Sequence changes in a minibinder against fungal cyanate hydratase

The target was a fungal cyanate hydratase.

Target sequence: MSLATLDTSQHPNLPSASATLFKAKAAKKFSFEQIAQHIGRNEVATAAIFYGQAKASPEDITNLASLLGIPQEVLEDQLNGFPDRGKSVEMPPKEPLIYRLYEIVQNYGYAYKAVLNEKFGDGIMSAISFSTKVEKETDADGNNWAVITLRGKWLPFSRF

Starting binder sequence: DDDGIKYIYFDAEINGKIFSFALAVDEEDVETEEDEEKTLKMLEKISEAFYEKYKNEGLPDEYLILQFQFVVADILEDELGFDVVDVYPIN

Computed backbone of the complex, before any changes:
Amino acid sequence: MSLATLDTSQHPNLPSASATLFKAKAAKKFSFEQIAQHIGRNEVATAAIFYGQAKASPEDITNLASLLGIPQEVLEDQLNGFPDRGKSVEMPPKEPLIYRLYEIVQNYGYAYKAVLNEKFGDGIMSAISFSTKVEKETDADGNNWAVITLRGKWLPFSRF
Amino acid sequence: DDDGIKYIYFDAEINGKIFSFALAVDEEDVETEEDEEKTLKMLEKISEAFYEKYKNEGLPDEYLILQFQFVVADILEDELGFDVVDVYPIN
């Protein structure tokens, strides 16, 4: 089983916490699923903390430090303040898996909009009051399917 | 105002350009004119600090707009205890 590791060649501006967290994760041989379950966060949100793309609460910091064997004051220092989300990431992305996610919006974004507008009326789906999860499904033939769920609060637009 | 959501519109300077945003919060977080004034002052402080932090980094507009949205939400939740529904650019 392959565990996610840090590729610094693609993320040169990651916070110091990323190196600390990924090093400890590798040493403990934990998956993001195991870490998320232990700290009571969503798996993708946990990974986002590791990449500096989500804010860690004081409770998150305490739980991560305890689980990963990192001195709490080190994580408090490294995770102090607000993350620099998406820093120096070019669009469209060059990483093949991420590029495919970009293509889904390019190909189907207006179809999503049309269907959402029929269900909810004019408006947007929040990317801040938002959660996401990733699941693996295996069909009867043994084929694996990635299932990504996006759940965002609906924000209606006022009429002019 | 609709569906229990209060909208506050504000401008911010990003990469030397003015962008307009909507802040959507739980209406119970901003009930009075005084609450709205306090929120607008906090947004001004956030906008000024954000500009100073990023003005010389040479980052694309779309990156800074994304970052600004989350920074506003994070700070309002931390400092004022708001239930932030969304922060988004408007044209």

Nothing was measured in a laboratory: every structure and every effect described here was computed.

1. The first mutant carried I5Y in binder strand 1, where Ile5 had rested against the target's Leu155. The predicted effect on binding was an increase, and the mutant became the baseline. Tyr5 kept that packing and hydrogen-bonded to the backbone of target Trp154, although binder Tyr7 and Asp74 lost their packing on Leu155 and Lys55, respectively. The gain probably came from pairing a ring that packs with a hydroxyl that can bond.

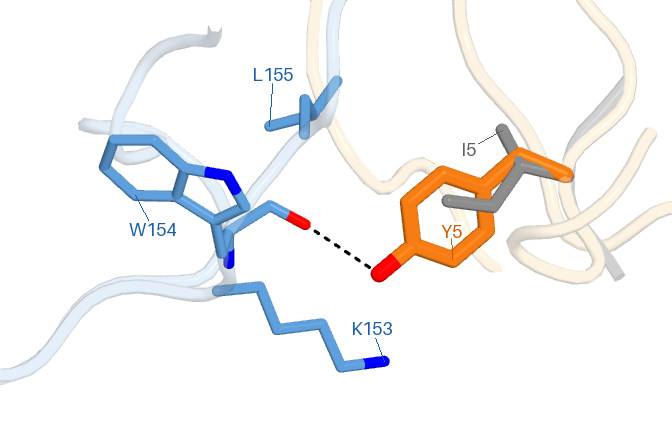
I5Y beside target Lys153, Trp154 and Leu155, with the old side chain gray, the new one orange and target residues blue. Dashes in these pictures mark polar contacts in a single prediction; the description keeps to bonds found in a majority of the models.

2. D1G and D74E were made together. The binder's loop residue Asp1 had no stable contact, while Asp74 in helix 2 touched target Phe82 and formed a salt bridge with Arg85. With these changes, the binder was predicted to bind better, and both were kept. Gly1 stayed free of the target, whereas Glu74 retained both partners and also reached target Lys55. Glutamate's extra length was a plausible cause, though neither change was tested alone.

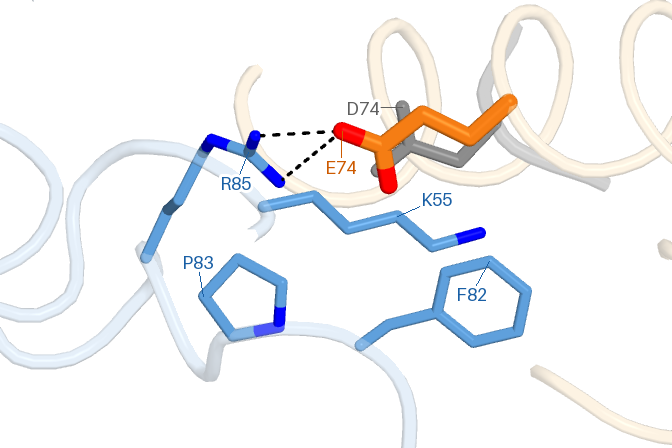
D74E with target Lys55, Phe82, Pro83 and Arg85.

3. This mutant combined Y7I, A24Q and Q67V. In the baseline, Tyr7 in strand 1 again lay against target Leu155, which Ala24 in strand 2 only grazed. Gln67 in helix 2 packed against target Asp84 and Arg85 and hydrogen-bonded to the backbone of Pro83 and Arg85. Predicted binding was sharply down, and the baseline stood. The complex could not be modelled reliably, so lost aromatic packing and lost hydrogen bonds remained only candidate explanations.

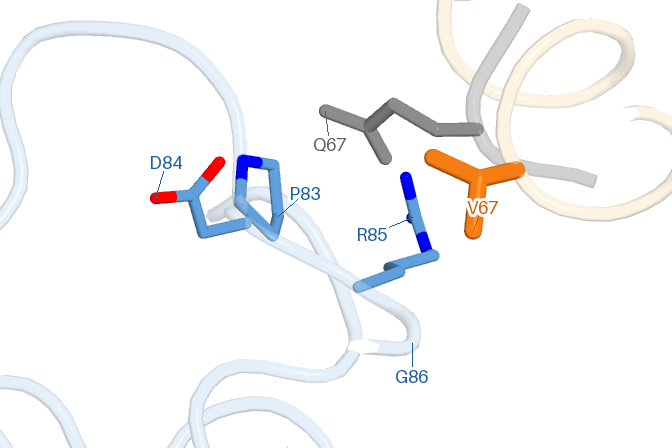
Q67V with target Pro83, Asp84, Arg85 and Gly86.

4. E36L, Q67A and F70D came next. Binder Glu36 in helix 1 had no lasting contact. In helix 2, Gln67 bonded to the target backbone at Pro83 and Arg85, and Phe70 lay against target Arg85 and Ile128. The computed effect on binding was a large decrease, and the changes were dropped. No dependable arrangement of the two chains emerged. Placing a carboxylate beside nonpolar Ile128 may have been costly, as may removing the amide at position 67.

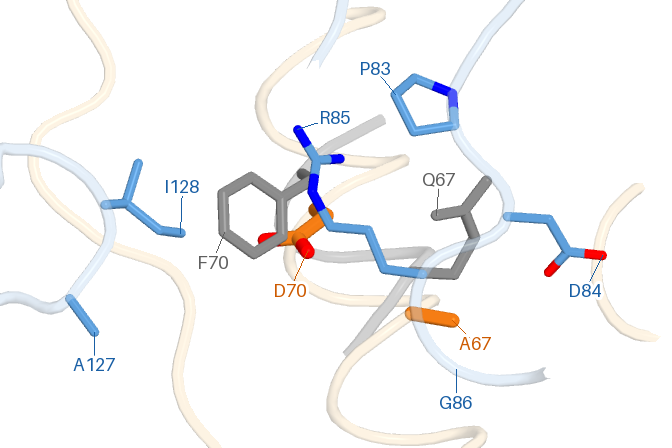
Q67A and F70D with target Pro83 to Gly86, Ala127 and Ile128.

5. V85I altered binder strand 3, where Val85 made a backbone hydrogen bond to target Ser126 and packed against Lys153 and Leu155. The mutant was expected to bind about as well as the baseline and was not adopted. Ile85 preserved those contacts and added a backbone hydrogen bond to target Ser129, without evident benefit. Either branched, nonpolar side chain appeared to suit the site.

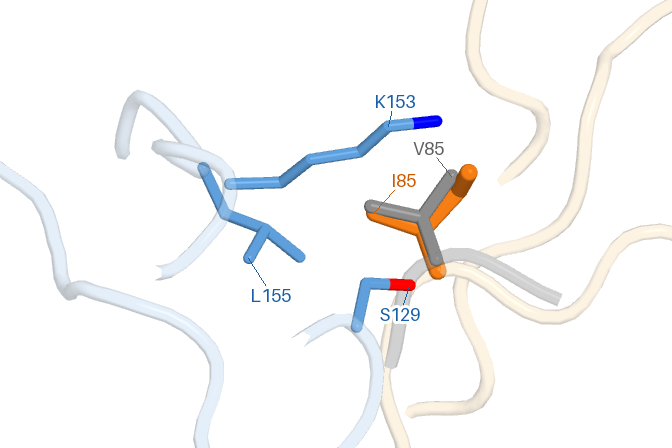
V85I with target Ser129, Lys153 and Leu155.

6. A22V enlarged a residue in binder strand 2 that had no consistent contact with the target. Predicted binding was flat, and the baseline was retained. Val22 did not engage the target either, which probably explained the lack of effect.

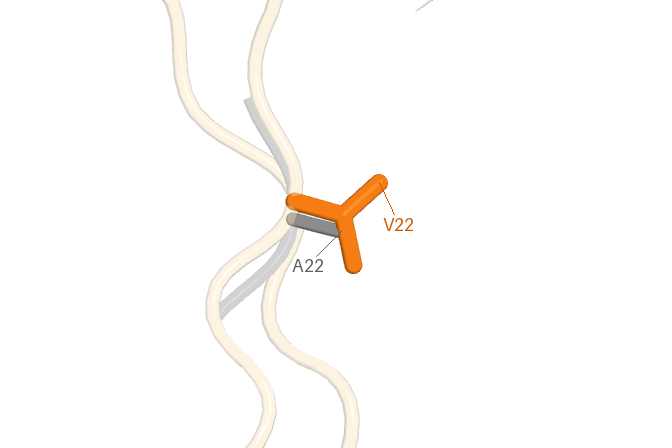
A22V, with no target residue near enough to be drawn.

7. Q67N and Q69R, both in binder helix 2, were combined with V85I. Gln67 had bonded to the backbone of target Pro83 and Arg85, Gln69 had brushed target Ile128, and Val85 had met target Ser126, Lys153 and Leu155. The prediction was an increase in binding, and all three entered the baseline. Asn67 kept the bond to Arg85, Arg69 packed against Ile128, and Ile85 paired backbone to backbone with target Ser129. Binder Leu66 and Val87 gained packing on Arg85 and Ile128, respectively, while binder Glu57 lost its salt bridge to target Lys87. Since V85I alone had been neutral, the helix changes or the combination presumably mattered, perhaps by covering Ile128 more fully.

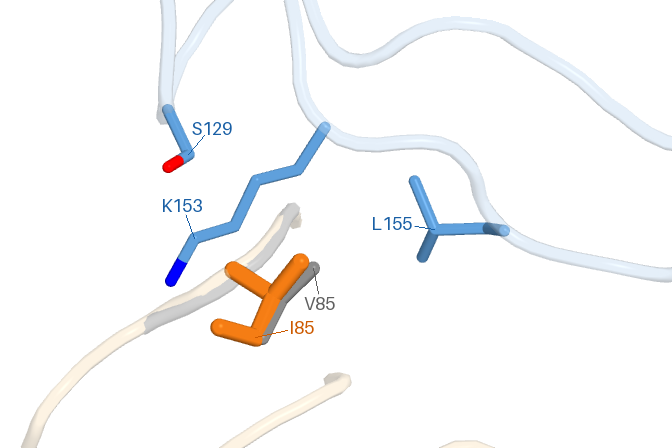
V85I in this mutant, with target Ser129, Lys153 and Leu155.

8. Y88I replaced a tyrosine in binder strand 3 that touched target Ile124, Leu155 and Phe157. With this change, the binder was predicted to bind about equally well, so the baseline kept Tyr88. Ile88 held Ile124 but exchanged the other partners for target Phe160, and binder Asp86 gained a hydrogen bond to target Ser126. Gains and losses seemed to cancel.

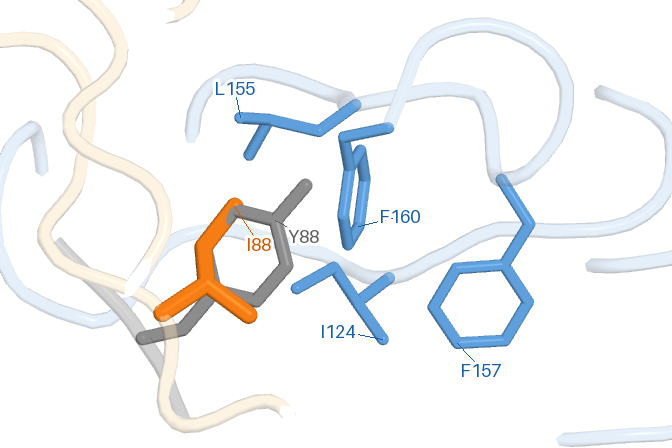
Y88I with target Ile124, Leu155, Phe157 and Phe160.

9. A24L, Y54R and I75R altered binder strand 2, helix 1 and helix 2, respectively. Ala24 had lightly touched target Leu155, Tyr54 had just reached target Asp84, and Ile75 had packed against target Phe82. Modelled binding was far down, and the mutant was discarded. Leu24 packed against Leu155, Arg54 formed a salt bridge with Asp84, and Arg75 still met Phe82. However, binder Ile85 lost its backbone bond to target Ser129, and binder Val87 left target Ile128. The local gains may have come at the expense of the seating of strand 3.

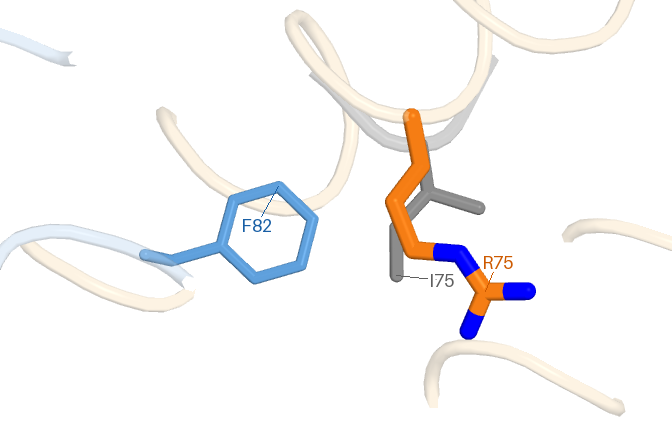
I75R with target Phe82.

10. I75T put a smaller, more polar residue in binder helix 2, where Ile75 leaned on target Phe82. The computed effect on binding was negligible, and the baseline stayed. Thr75 only skimmed the ring, suggesting that close packing from this position was dispensable.

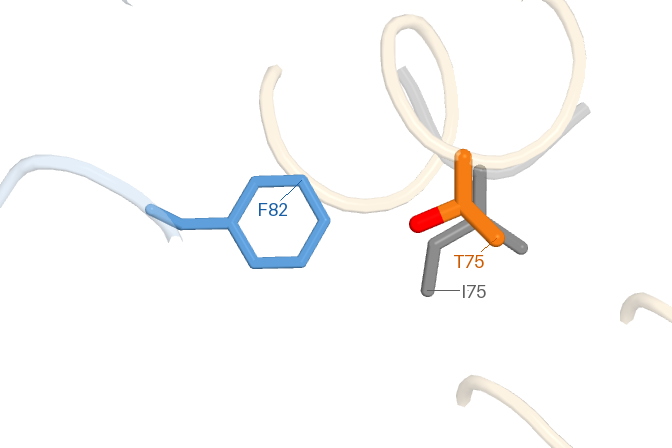
I75T with target Phe82.

11. Y5E and F70S replaced two binder aromatics. Tyr5 in strand 1 had bonded to the backbone of target Trp154 and touched Leu155, while Phe70 in helix 2 had covered target Arg85 and Ile128. With both changes, the binder was predicted to bind far worse, and neither was kept. Its placement was too uncertain for contacts to be read. Losing rings at two separate patches was a likely cause, but their shares could not be separated.

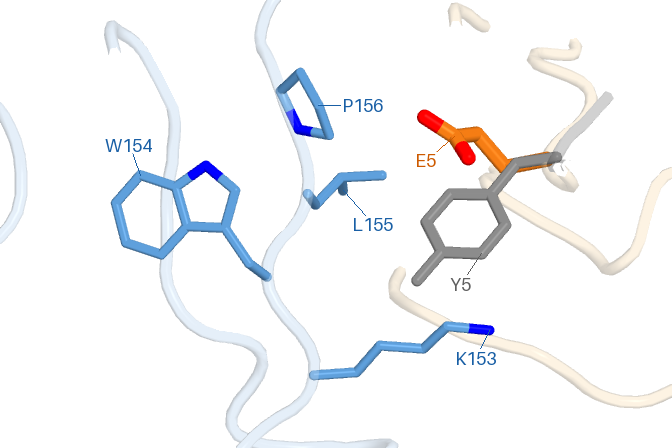
Y5E with target Lys153, Trp154, Leu155 and Pro156.

12. I85N and D86Y changed neighbors in binder strand 3. Ile85 had made backbone bonds to target Ser126 and Ser129 and packed against Lys153 and Leu155, while Asp86 had touched Ser126 and Leu155. Predicted binding fell steeply, leaving the baseline in place. No trustworthy complex was obtained. Polar asparagine may have failed to supply the packing and strand preference shared by valine and isoleucine, or the bulky tyrosine may have crowded the site.

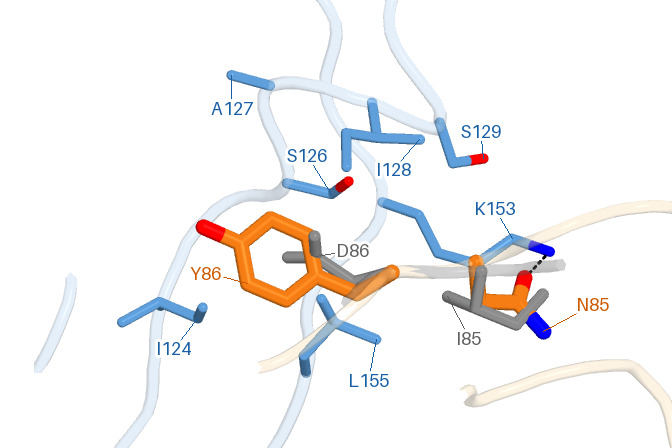
I85N and D86Y with target Ile124, Ser126 to Ser129, Lys153 and Leu155.

13. L59Y was paired with F70V. Leu59, in a binder loop, had contacted target Lys87, and Phe70 in helix 2 had spanned target Arg85 and Ile128. The modelled effect was a large decrease in binding, and the pair was rejected. Tyr59 still met Lys87, but Val70 reached only Arg85. Valine was probably too short to extend to Ile128, although a cost from Tyr59 could not be excluded.

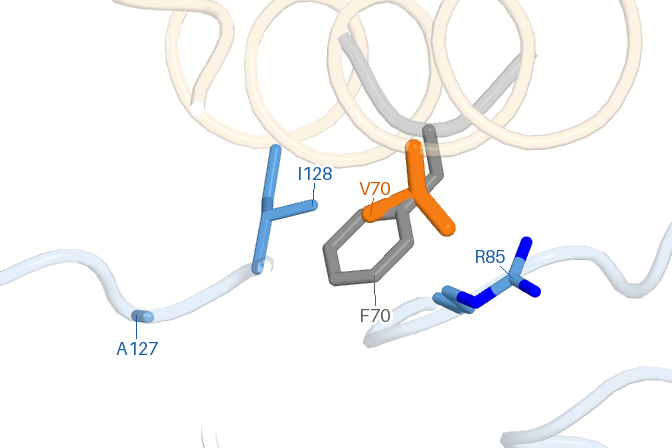
F70V with target Arg85, Ala127 and Ile128.

14. K41E reversed a charge in binder helix 1, where Lys41 had no regular partner on the target. The mutant was expected to bind about equally well and was not carried forward. Glu41 likewise made no stable contact, so the charge there seemed to matter little.

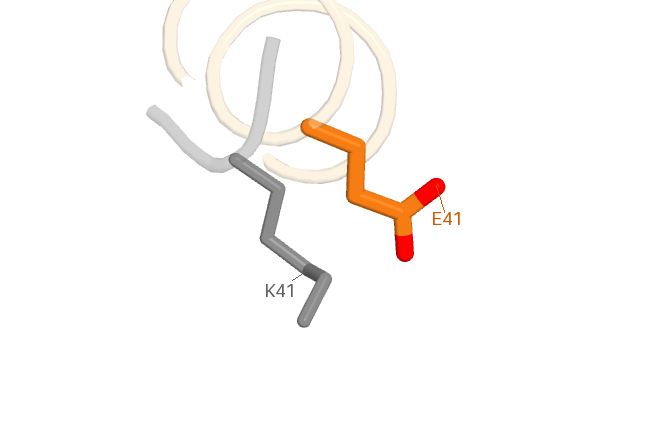
K41E, with no target residue close enough to be shown.

15. A22V and Y88I returned alongside D83E. Binder Ala22 in strand 2 had no settled contact, Asp83 in a loop formed a salt bridge with target Lys153, and Tyr88 in strand 3 touched target Ile124, Leu155 and Phe157. Predicted binding was up, and this mutant became the baseline. Val22 and Ile88 both packed against target Phe160, Ile88 retained Ile124, and Glu83 preserved the salt bridge. Binder Asp3 also gained contact with target Arg159. A22V and Y88I had each been neutral alone, so they may have cooperated around Phe160, though D83E was never isolated and might have contributed.

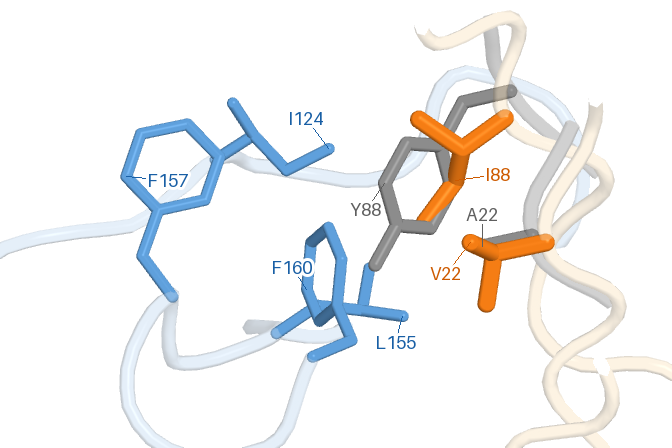
Y88I and A22V with target Ile124, Leu155, Phe157 and Phe160.

16. Y9R, L59K and V71A were introduced together. Binder Tyr9 in strand 1 had rested on target Phe160, loop residue Leu59 had grazed target Lys87, and Val71 in helix 2 had touched target Phe82. The prediction showed essentially no difference in binding, and the baseline held. Arg9 scarcely reached Phe160, and Lys59 and Ala71 had no persistent contacts, suggesting that the original interactions were peripheral.

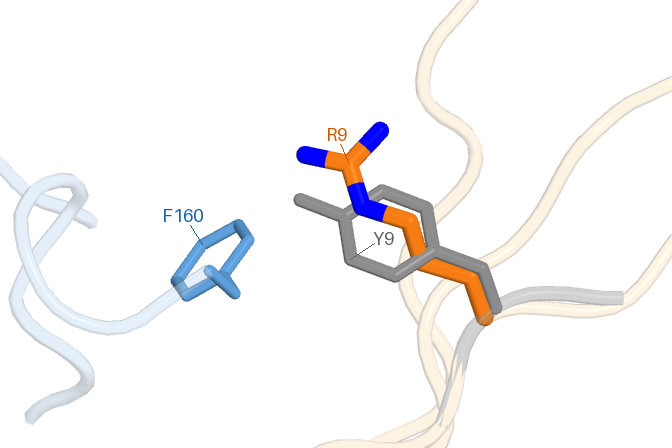
Y9R with target Phe160.

17. Y9R was also combined with S47A. Binder Tyr9 had packed against target Phe160, whereas Ser47 in helix 1 had no stable contact. With these changes, the binder was predicted to bind about as well as before, and neither was adopted. Neither new residue engaged the target. The Tyr9 contact again appeared expendable, perhaps because binder Val22 and Ile88 already covered Phe160.

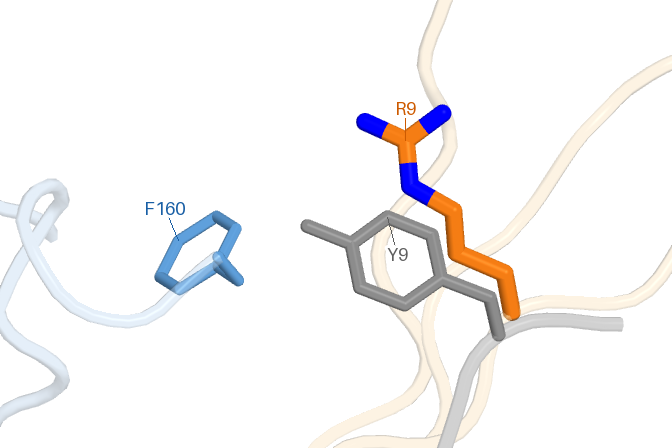
Y9R in this mutant, beside target Phe160.

The best design overall was mutant 15, which carried D1G, I5Y, A22V, Q67N, Q69R, D74E, D83E, V85I and Y88I. It was predicted to bind far better than the starting binder, and its interface was modelled with confidence.

Final binder sequence: GDDGYKYIYFDAEINGKIFSFVLAVDEEDVETEEDEEKTLKMLEKISEAFYEKYKNEGLPDEYLILNFRFVVAEILEDELGFEVIDVIPIN

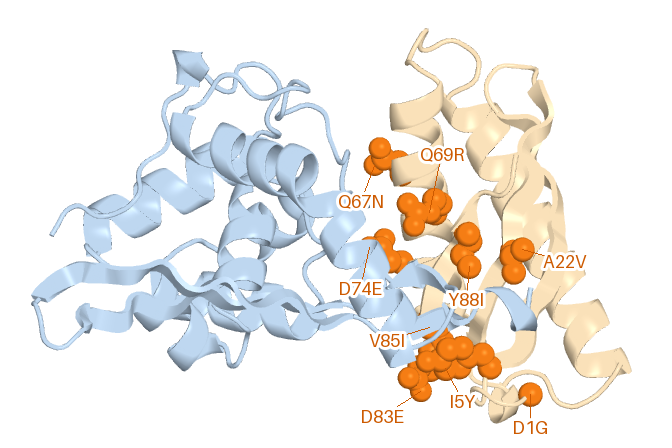
The whole final complex, with the target pale blue, the binder pale orange and side chains that differ from the start as orange spheres.

Taken together, the predictions favored a binder that held this target with both helix 2 and its strands. On the helix, they favored a large aromatic at position 70 spanning target Arg85 and Ile128, an amide at 67 bonding to the Arg85 backbone, and a long side chain at 69 against Ile128. Acidic residues at 74 and 78 complemented target Arg85 and Lys55. On the strands, they favored tyrosine at 5 against target Leu155, the only gain traced to a single change. They also favored valine or isoleucine at 85, with its backbone bonded to target Ser126 and Ser129, and branched nonpolar residues at both 22 and 88 around target Phe160. A nearby acid at 83 paired with target Lys153.

Binder positions 9, 41, 47 and 71 tolerated the changes tried, as did 59 with lysine and 75 with threonine. The predictions disfavored mutants that shrank Phe70, removed the amide at 67, placed an acid at 5, combined a polar residue at 85 with a bulky one at 86, or added contacts elsewhere while loosening strand 3. Each of those losses involved several changes at once, so the cautions applied most firmly to the combinations tested.